Q: An aspartate on one strand of the target, the ribonuclease E inhibitor RraB from Actinomycetes, sits amid arginines from a 91-residue minibinder. Here are the two chains.

Target: MGLFSRRPKQPTPVIAPTGHAGDDALLVQIASRSDLETPRHWLHYIYVPDEPRARSVAQVVTAAGWELQAVDVSAGGGPEWVVVVERHGAVTSSYAVHEARLFFEGVAATHDGEYDGWEASL

Starting binder: MEEIRERLLEFIEDLAEAAEIRVPDEEEVEEFIEEKVDYVKDNGLTEEDVREILGDEVSPEVIEVFIQIVFGKGNVSSRRLMRELARALRR

Modelled complex:
């Protein structure tokens, strides 16, 4: 067996910056516990002021290829509504996370809402 | 009453802080929540008790999400409820 065929993996992951400090930190957490190229369950949260805007957001995000998990009044009891979208088997690269943030922030902005970030399975 | 109020406020802060962990271990989350639930049960607190104890300390929105978490109400996952608790606190 060739001794030179073995090289220990770097213990600290190297993550390309997304331009968003919170997203960068989350990607480092994922990369420290898993491979970023591993397909995973990826969810996004968008809050809007009322039901009509939530329904409109739902149409926009599904037209863009996202799966709709929920359109509900917030758990704290209105008037705010949450739209939860997801993908299964997603690769959460720095590029994908950056592009998703731009998309969802844009959707939220056009609906007087807020993009509340994302989460992913390991 | 004062000790119980301090503990419930501490639970709310703990749950909101835990919500910032975006890649949670599901079993750890469940155990973490169960500890809070056990305290409420051990002290015989009802939903009305919790509302009265917390009434002036935090917003009504925070109280309603917290009650859903500790009394196991609704069809919303515990993880989503924790995120919504954290959001309600930021408002």
């Amino acid at each position: 067996m060739g001794l030179f065929s073995r090289r220990p993996k770097q213990p600290t992951p190297v993550i390309a910056p997304t331009g968003h400090a919170g997203d960068d930190a989350l990607l480092v957490q994922i990369a420290s516990r898993s491979d970023l190229e591993t397909p995973r369950h990826w969810l996004h949260y968008i809050y809007v002021p009322d039901e009509p805007r939530a329904r409109s957001v739902a149409q926009v995000v599904t037209a863009a290829g996202w799966e709709l998990q929920a359109v509900d009044v917030s758990a704290g009891g209105g008037p705010e509504w949450v739209v939860v979208v997801e993908r299964h088997g997603a690769v959460t690269s720095s590029y994908a996370v950056h592009e998703a943030r731009l998309f969802f922030e844009g959707v939220a902005a056009t609906h007087d809402g807020e993009y509340d970030g994302w989460e992913a399975s390991l | 009453m004062e000790e119980i109020r301090e503990r419930l406020l501490e639970f709310i802060e703990d749950l909101a802080e835990a919500a910032e962990i975006r890649v949670p271990d599901e079993e750890e989350v469940e155990e973490f929540i169960e500890e809070k639930v056990d305290y409420v049960k051990d002290n015989g607190l009802t939903e009305e008790d919790v509302r009265e104890i917390l009434g002036d300390e935090v917003s009504p929105e925070v109280i309603e999400v917290f009650i859903q978490i500790v009394f196991g109400k609704g069809n919303v996952s515990s993880r989503r409820l924790m995120r919504e608790l954290a959001r309600a606190l930021r408002r």

How do they meet?

A: That aspartate is the target's D116. The binder's fifth helix lies across it, nearby acidic residues, Y45 and Y47. The fourth helix touches the target loop at A75 and G76, while a binder loop reaches L26, I30, E119 and L122. All structures and outcomes here are computed, and none is measured.

Q: Each variant puts one substitution into the template, the best binder so far. Does A18V make it bind better?

A: No, predicted binding stays about the same. Position 18, in the binder's first helix, has no lasting contact with the target as alanine or valine. The template is unchanged.

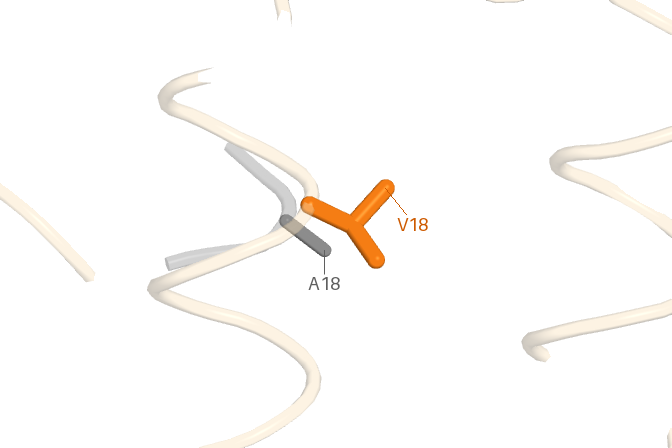
A18V, with no target residue near enough to draw; close-ups show the old side chain gray, the new one orange and target residues blue. Each close-up shows one of several predicted models, with close polar atoms joined by dashes; the description keeps to bonds found in a majority of the models.

Q: Does P24F impair binding?

A: No, it is predicted to improve binding. The proline in this binder loop has no stable hold on the target. Phenylalanine rests against the target's L43, E119, A120 and S121, and forms backbone-to-backbone hydrogen bonds with A120 and L122. Replacing proline frees a backbone NH and relaxes the loop's geometry, which may help it settle along the strand. This variant becomes the template.

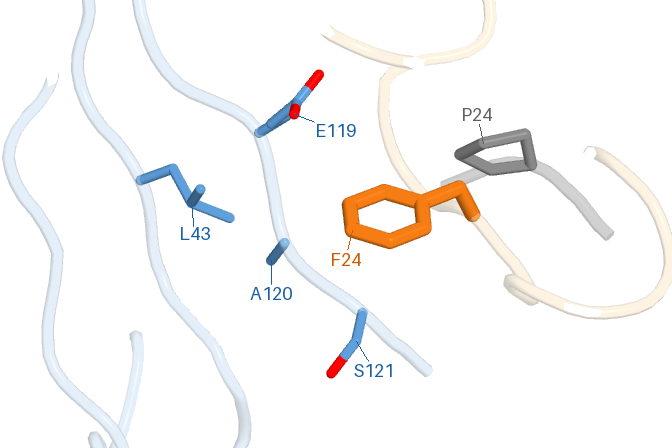
P24F with the target's L43, E119, A120 and S121.

Q: How would you describe the impact of E84D?

A: Negative, by prediction. The binder's E84, in the fifth helix, lies against the target's Y47, S74 and A75 and hydrogen-bonds to the A75 backbone. Aspartate keeps the charge and the A75 contacts but, one carbon shorter, loses Y47 and S74. Reach appears to matter, so glutamate stays.

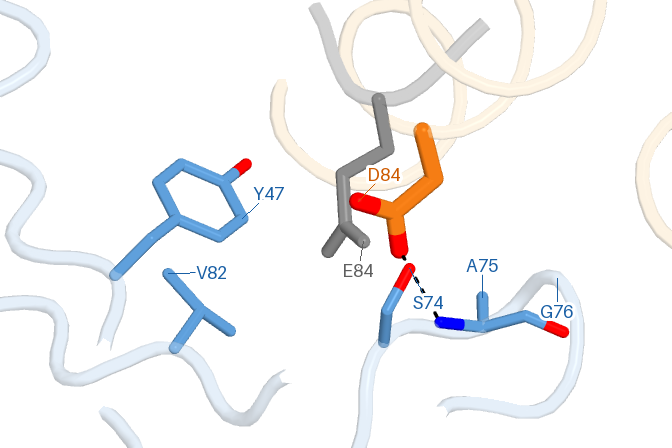
E84D with the target's Y47, S74, A75, G76 and V82.

Q: What is your best estimate for L81E: does it strengthen, weaken or preserve binding?

A: Weakens, by this estimate, so it is dropped. The binder's L81, also in the fifth helix, only grazes the target's A75, and glutamate makes no persistent contact. So small a loss hardly explains the result; leucine may support the binder's own fold.

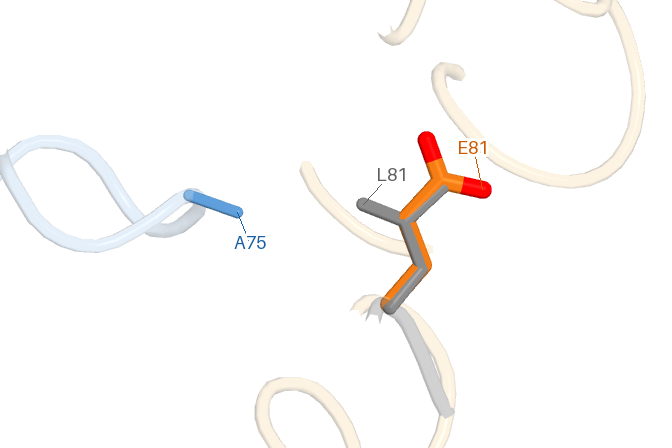
L81E beside the target's A75.

Q: Does F24Y give tighter binding?

A: No, modelled binding is much the same, and F24 stays. Tyrosine touches the target's E119 and hydrogen-bonds to it, but gives up the packing with L43, A120 and S121 and the backbone pairing. The new bond may offset those losses.

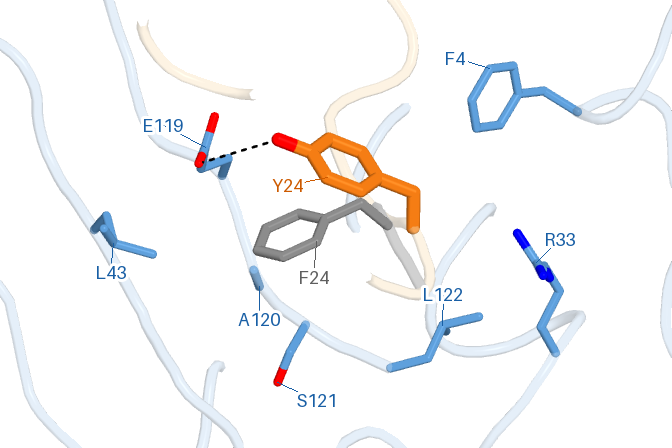
F24Y amid target residues including R33, L43, E119 and S121.

Q: Does E61S harm binding?

A: No, binding is predicted to remain intact. The binder's E61, in the fourth helix, leans on the target's G76. Serine keeps that contact and adds a hydrogen bond to the G76 backbone, without enough benefit to be adopted.

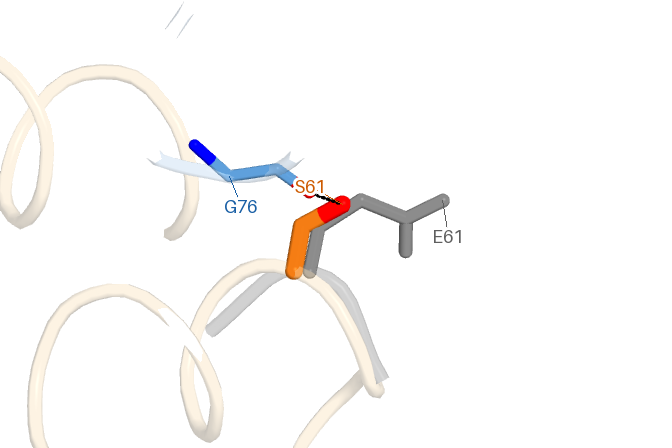
E61S beside the target's G76.

Q: What impact does Q68L have?

A: Negligible, in the prediction. The binder's Q68, further along that helix, hydrogen-bonds to the backbone of the target's A75. Leucine cannot do so with its side chain and nestles against A75 instead, while the binder's E84 gains a hydrogen bond to the target's Y47. The exchange looks even, and Q68 remains.

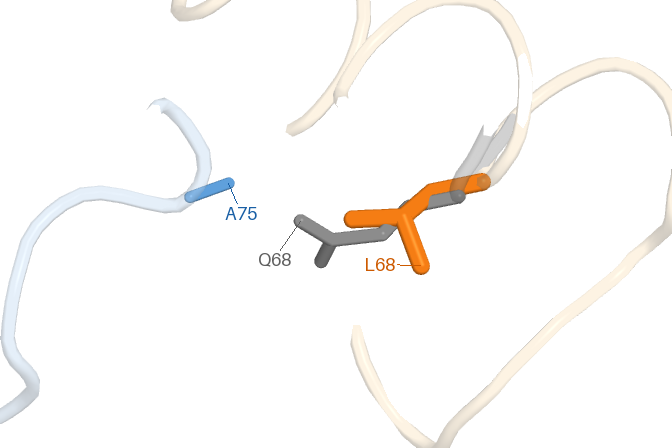
Q68L beside the target's A75.

Q: Would you expect Q68I to strengthen, weaken or preserve binding?

A: Preserve it, by this estimate. Isoleucine also trades the hydrogen bond for nonpolar contact with the target's A75, and the same bond from E84 to Y47 appears. Branching nearer the backbone seems tolerated, but the template stands.

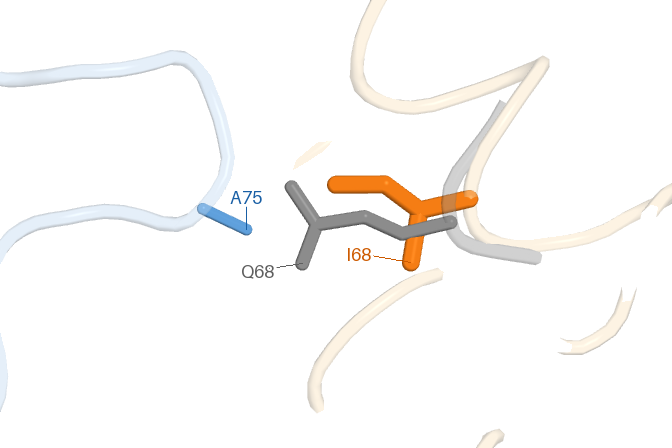
Q68I beside the target's A75.

Q: Does E61R improve binding?

A: No, computed binding holds about level. Arginine still touches the target's G76 and reaches on to hydrogen-bond with the backbone of G77 and G78. Exposed bonds to a glycine-rich loop may be worth little, since water can supply them too. E61 is kept.

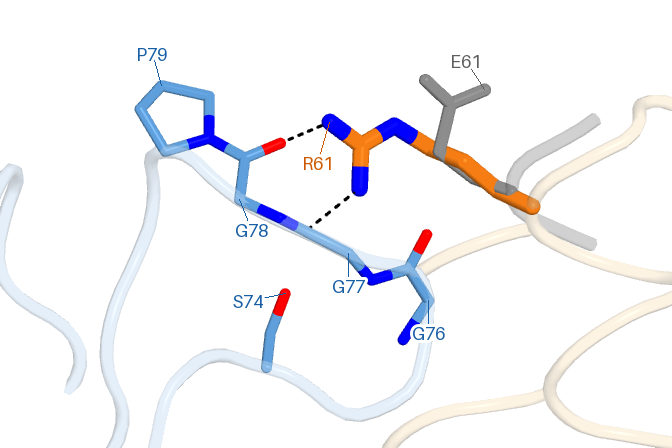
E61R with the target loop from S74 to P79.

Q: Is binding impaired by E84F?

A: Yes, the prediction is weaker binding. The ring lies along the target's S74, A75 and G76, but loses glutamate's contact with Y47 and its hydrogen bond to A75. The binder's F24 also slips off the target's L43. Bulk seems a poor substitute for those contacts, and the variant is set aside.

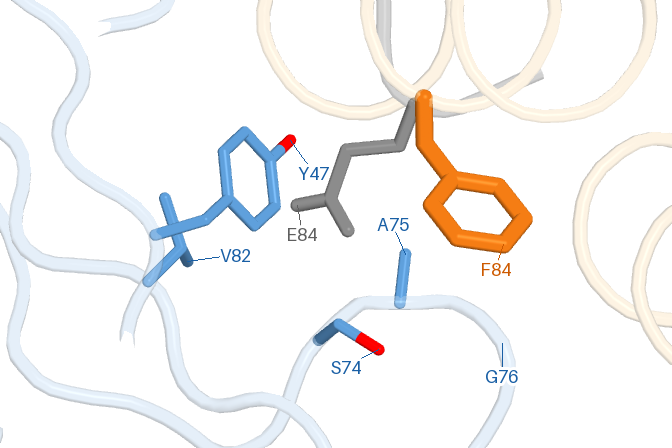
E84F with the target's Y47, S74, A75, G76 and V82.

Q: How would you rate the effect of F24I?

A: Negligible, as modelled, so F24 is retained. Isoleucine keeps the backbone bonds to the target's A120 and L122 and the contact with E119, but no longer packs against L43, A120 or S121. With phenylalanine, tyrosine and isoleucine faring alike, the earlier gain probably comes from removing proline or covering E119, and needs no particular ring.

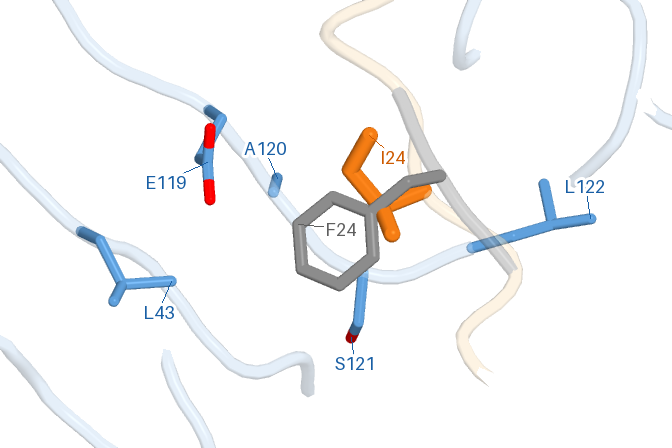
F24I with the target's L43 and E119 through L122.

Q: Your estimate for E84I: stronger, weaker or unchanged?

A: Much weaker, by this estimate, and E84 stays. Isoleucine touches only the target's A75, losing Y47, S74 and the hydrogen bond. Elsewhere, the binder's F24 and R80 stop packing against the target's L43 and D72, respectively. All three replacements for E84 lose Y47, which suggests that this contact helps seat the helix.

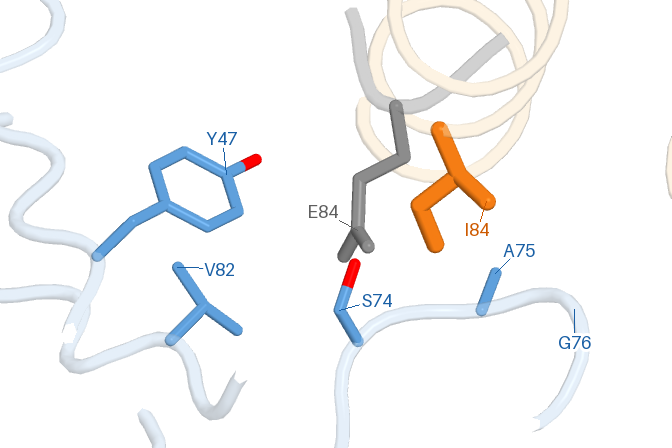
E84I with the target's Y47, S74, A75, G76 and V82.

Q: Does R87P make the binder hold on better?

A: No, it is predicted to bind worse and is discarded. The binder's R87 rests on the target's Y47 and forms salt bridges with its E80, E114 and D116. Proline does none of this and may distort the fifth helix. Consistent with that, the binder's E84 leaves Y47 and its R90 loses a salt bridge to D116.

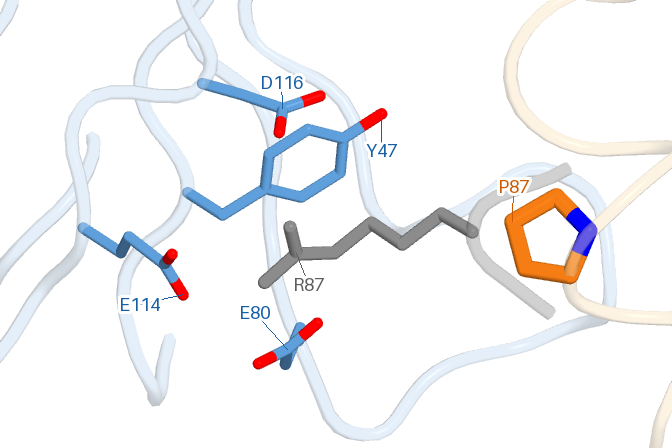
R87P with the target's Y47, E80, E114 and D116.

Q: Does Q68F weaken binding?

A: No, modelled binding is essentially intact. Phenylalanine replaces the hydrogen bond with packing against the target's A75, and the binder's E84 trades its packing on S74 and A75 for a hydrogen bond to S74. Position 68 seems permissive, and the template keeps glutamine.

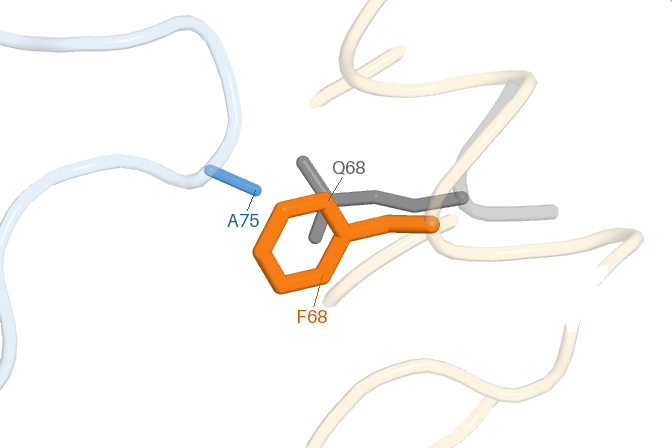
Q68F beside the target's A75.

Q: How would you describe the effect of E64V?

A: Negligible, by prediction. The binder's E64, in the fourth helix, does not engage the target, whereas valine touches G76. A glycine offers little surface to bury, which may be why nothing is gained. The substitution is not carried forward.

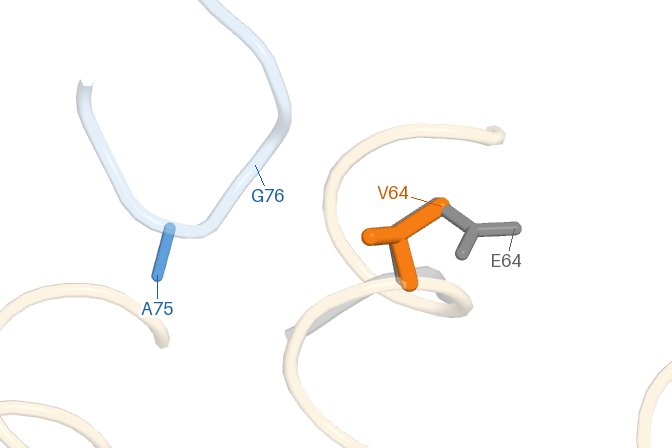
E64V near the target's A75 and G76.

Q: Does L81T strengthen, weaken or preserve binding, in your estimate?

A: Weakens it, by this estimate, so L81 stays. Threonine loses the faint touch on the target's A75, although the binder's V23 and E84 gain contacts with the target's Q29 and Y47. The contacts again leave the drop unexplained. Both replacements are more polar than leucine, which fits a role in the binder's own packing.

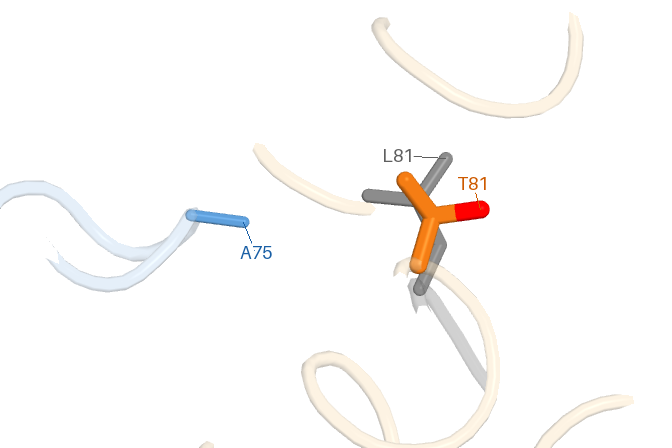
L81T beside the target's A75.

Q: Does R83H make binding better?

A: Yes, predicted binding goes up by a large margin. The binder's R83, in the fifth helix, touches the target's Y45, hydrogen-bonds to the D116 backbone and forms salt bridges with D116 and E119. Histidine gives up the bridges but fits against Y45, Y47 and D116, hydrogen-bonding to the last. The binder's R22 gains a bond to the target's W118 backbone, and its R80 gains contact with the target's A70 and V84. A compact ring probably suits the tyrosines and lets the neighbors settle closer. This becomes the template.

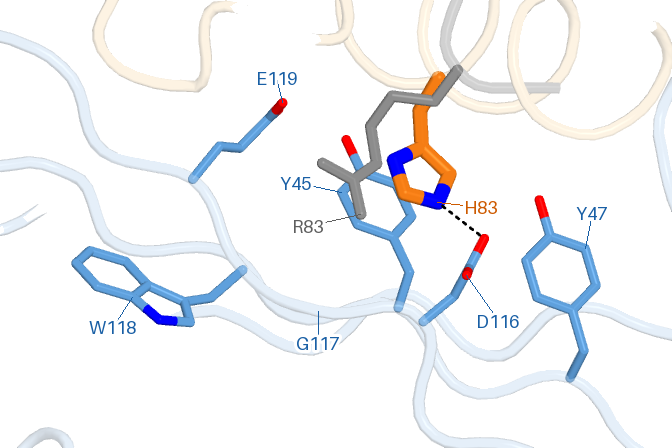
R83H with the target's Y45, Y47 and D116 through E119.

Q: Which design comes out best overall?

A: The one carrying P24F and R83H, with far better predicted binding than the start and a confidently modelled interface.

Its sequence: MEEIRERLLEFIEDLAEAAEIRVFDEEEVEEFIEEKVDYVKDNGLTEEDVREILGDEVSPEVIEVFIQIVFGKGNVSSRRLMHELARALRR

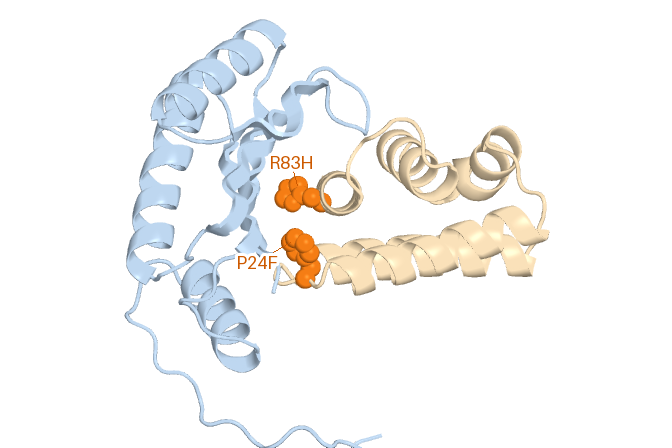
The final complex, target pale blue and binder pale orange, with side chains that differ from the start as orange spheres.

Q: So what does this target want from a binder?

A: The predictions favor a helix laid across the target's Y45, Y47 and acidic residues. On the binder, that means histidine at 83 against the tyrosines and D116, glutamate at 84 reaching both Y47 and the A75 backbone, and arginine at 87 among the target's E80, E114 and D116. The binder's R79, R80 and R90 pair with the target's E119, D72 and D116, respectively, though no variant tests them.

The predictions also favor binder loop residues 22 to 24 lying along the target's last strand, with phenylalanine, tyrosine or isoleucine at 24. Binder positions 18, 61, 64 and 68 accept the substitutions tried without clear benefit. They disfavor proline at 24 or 87, a shorter or hydrophobic side chain at 84, and a polar replacement for L81.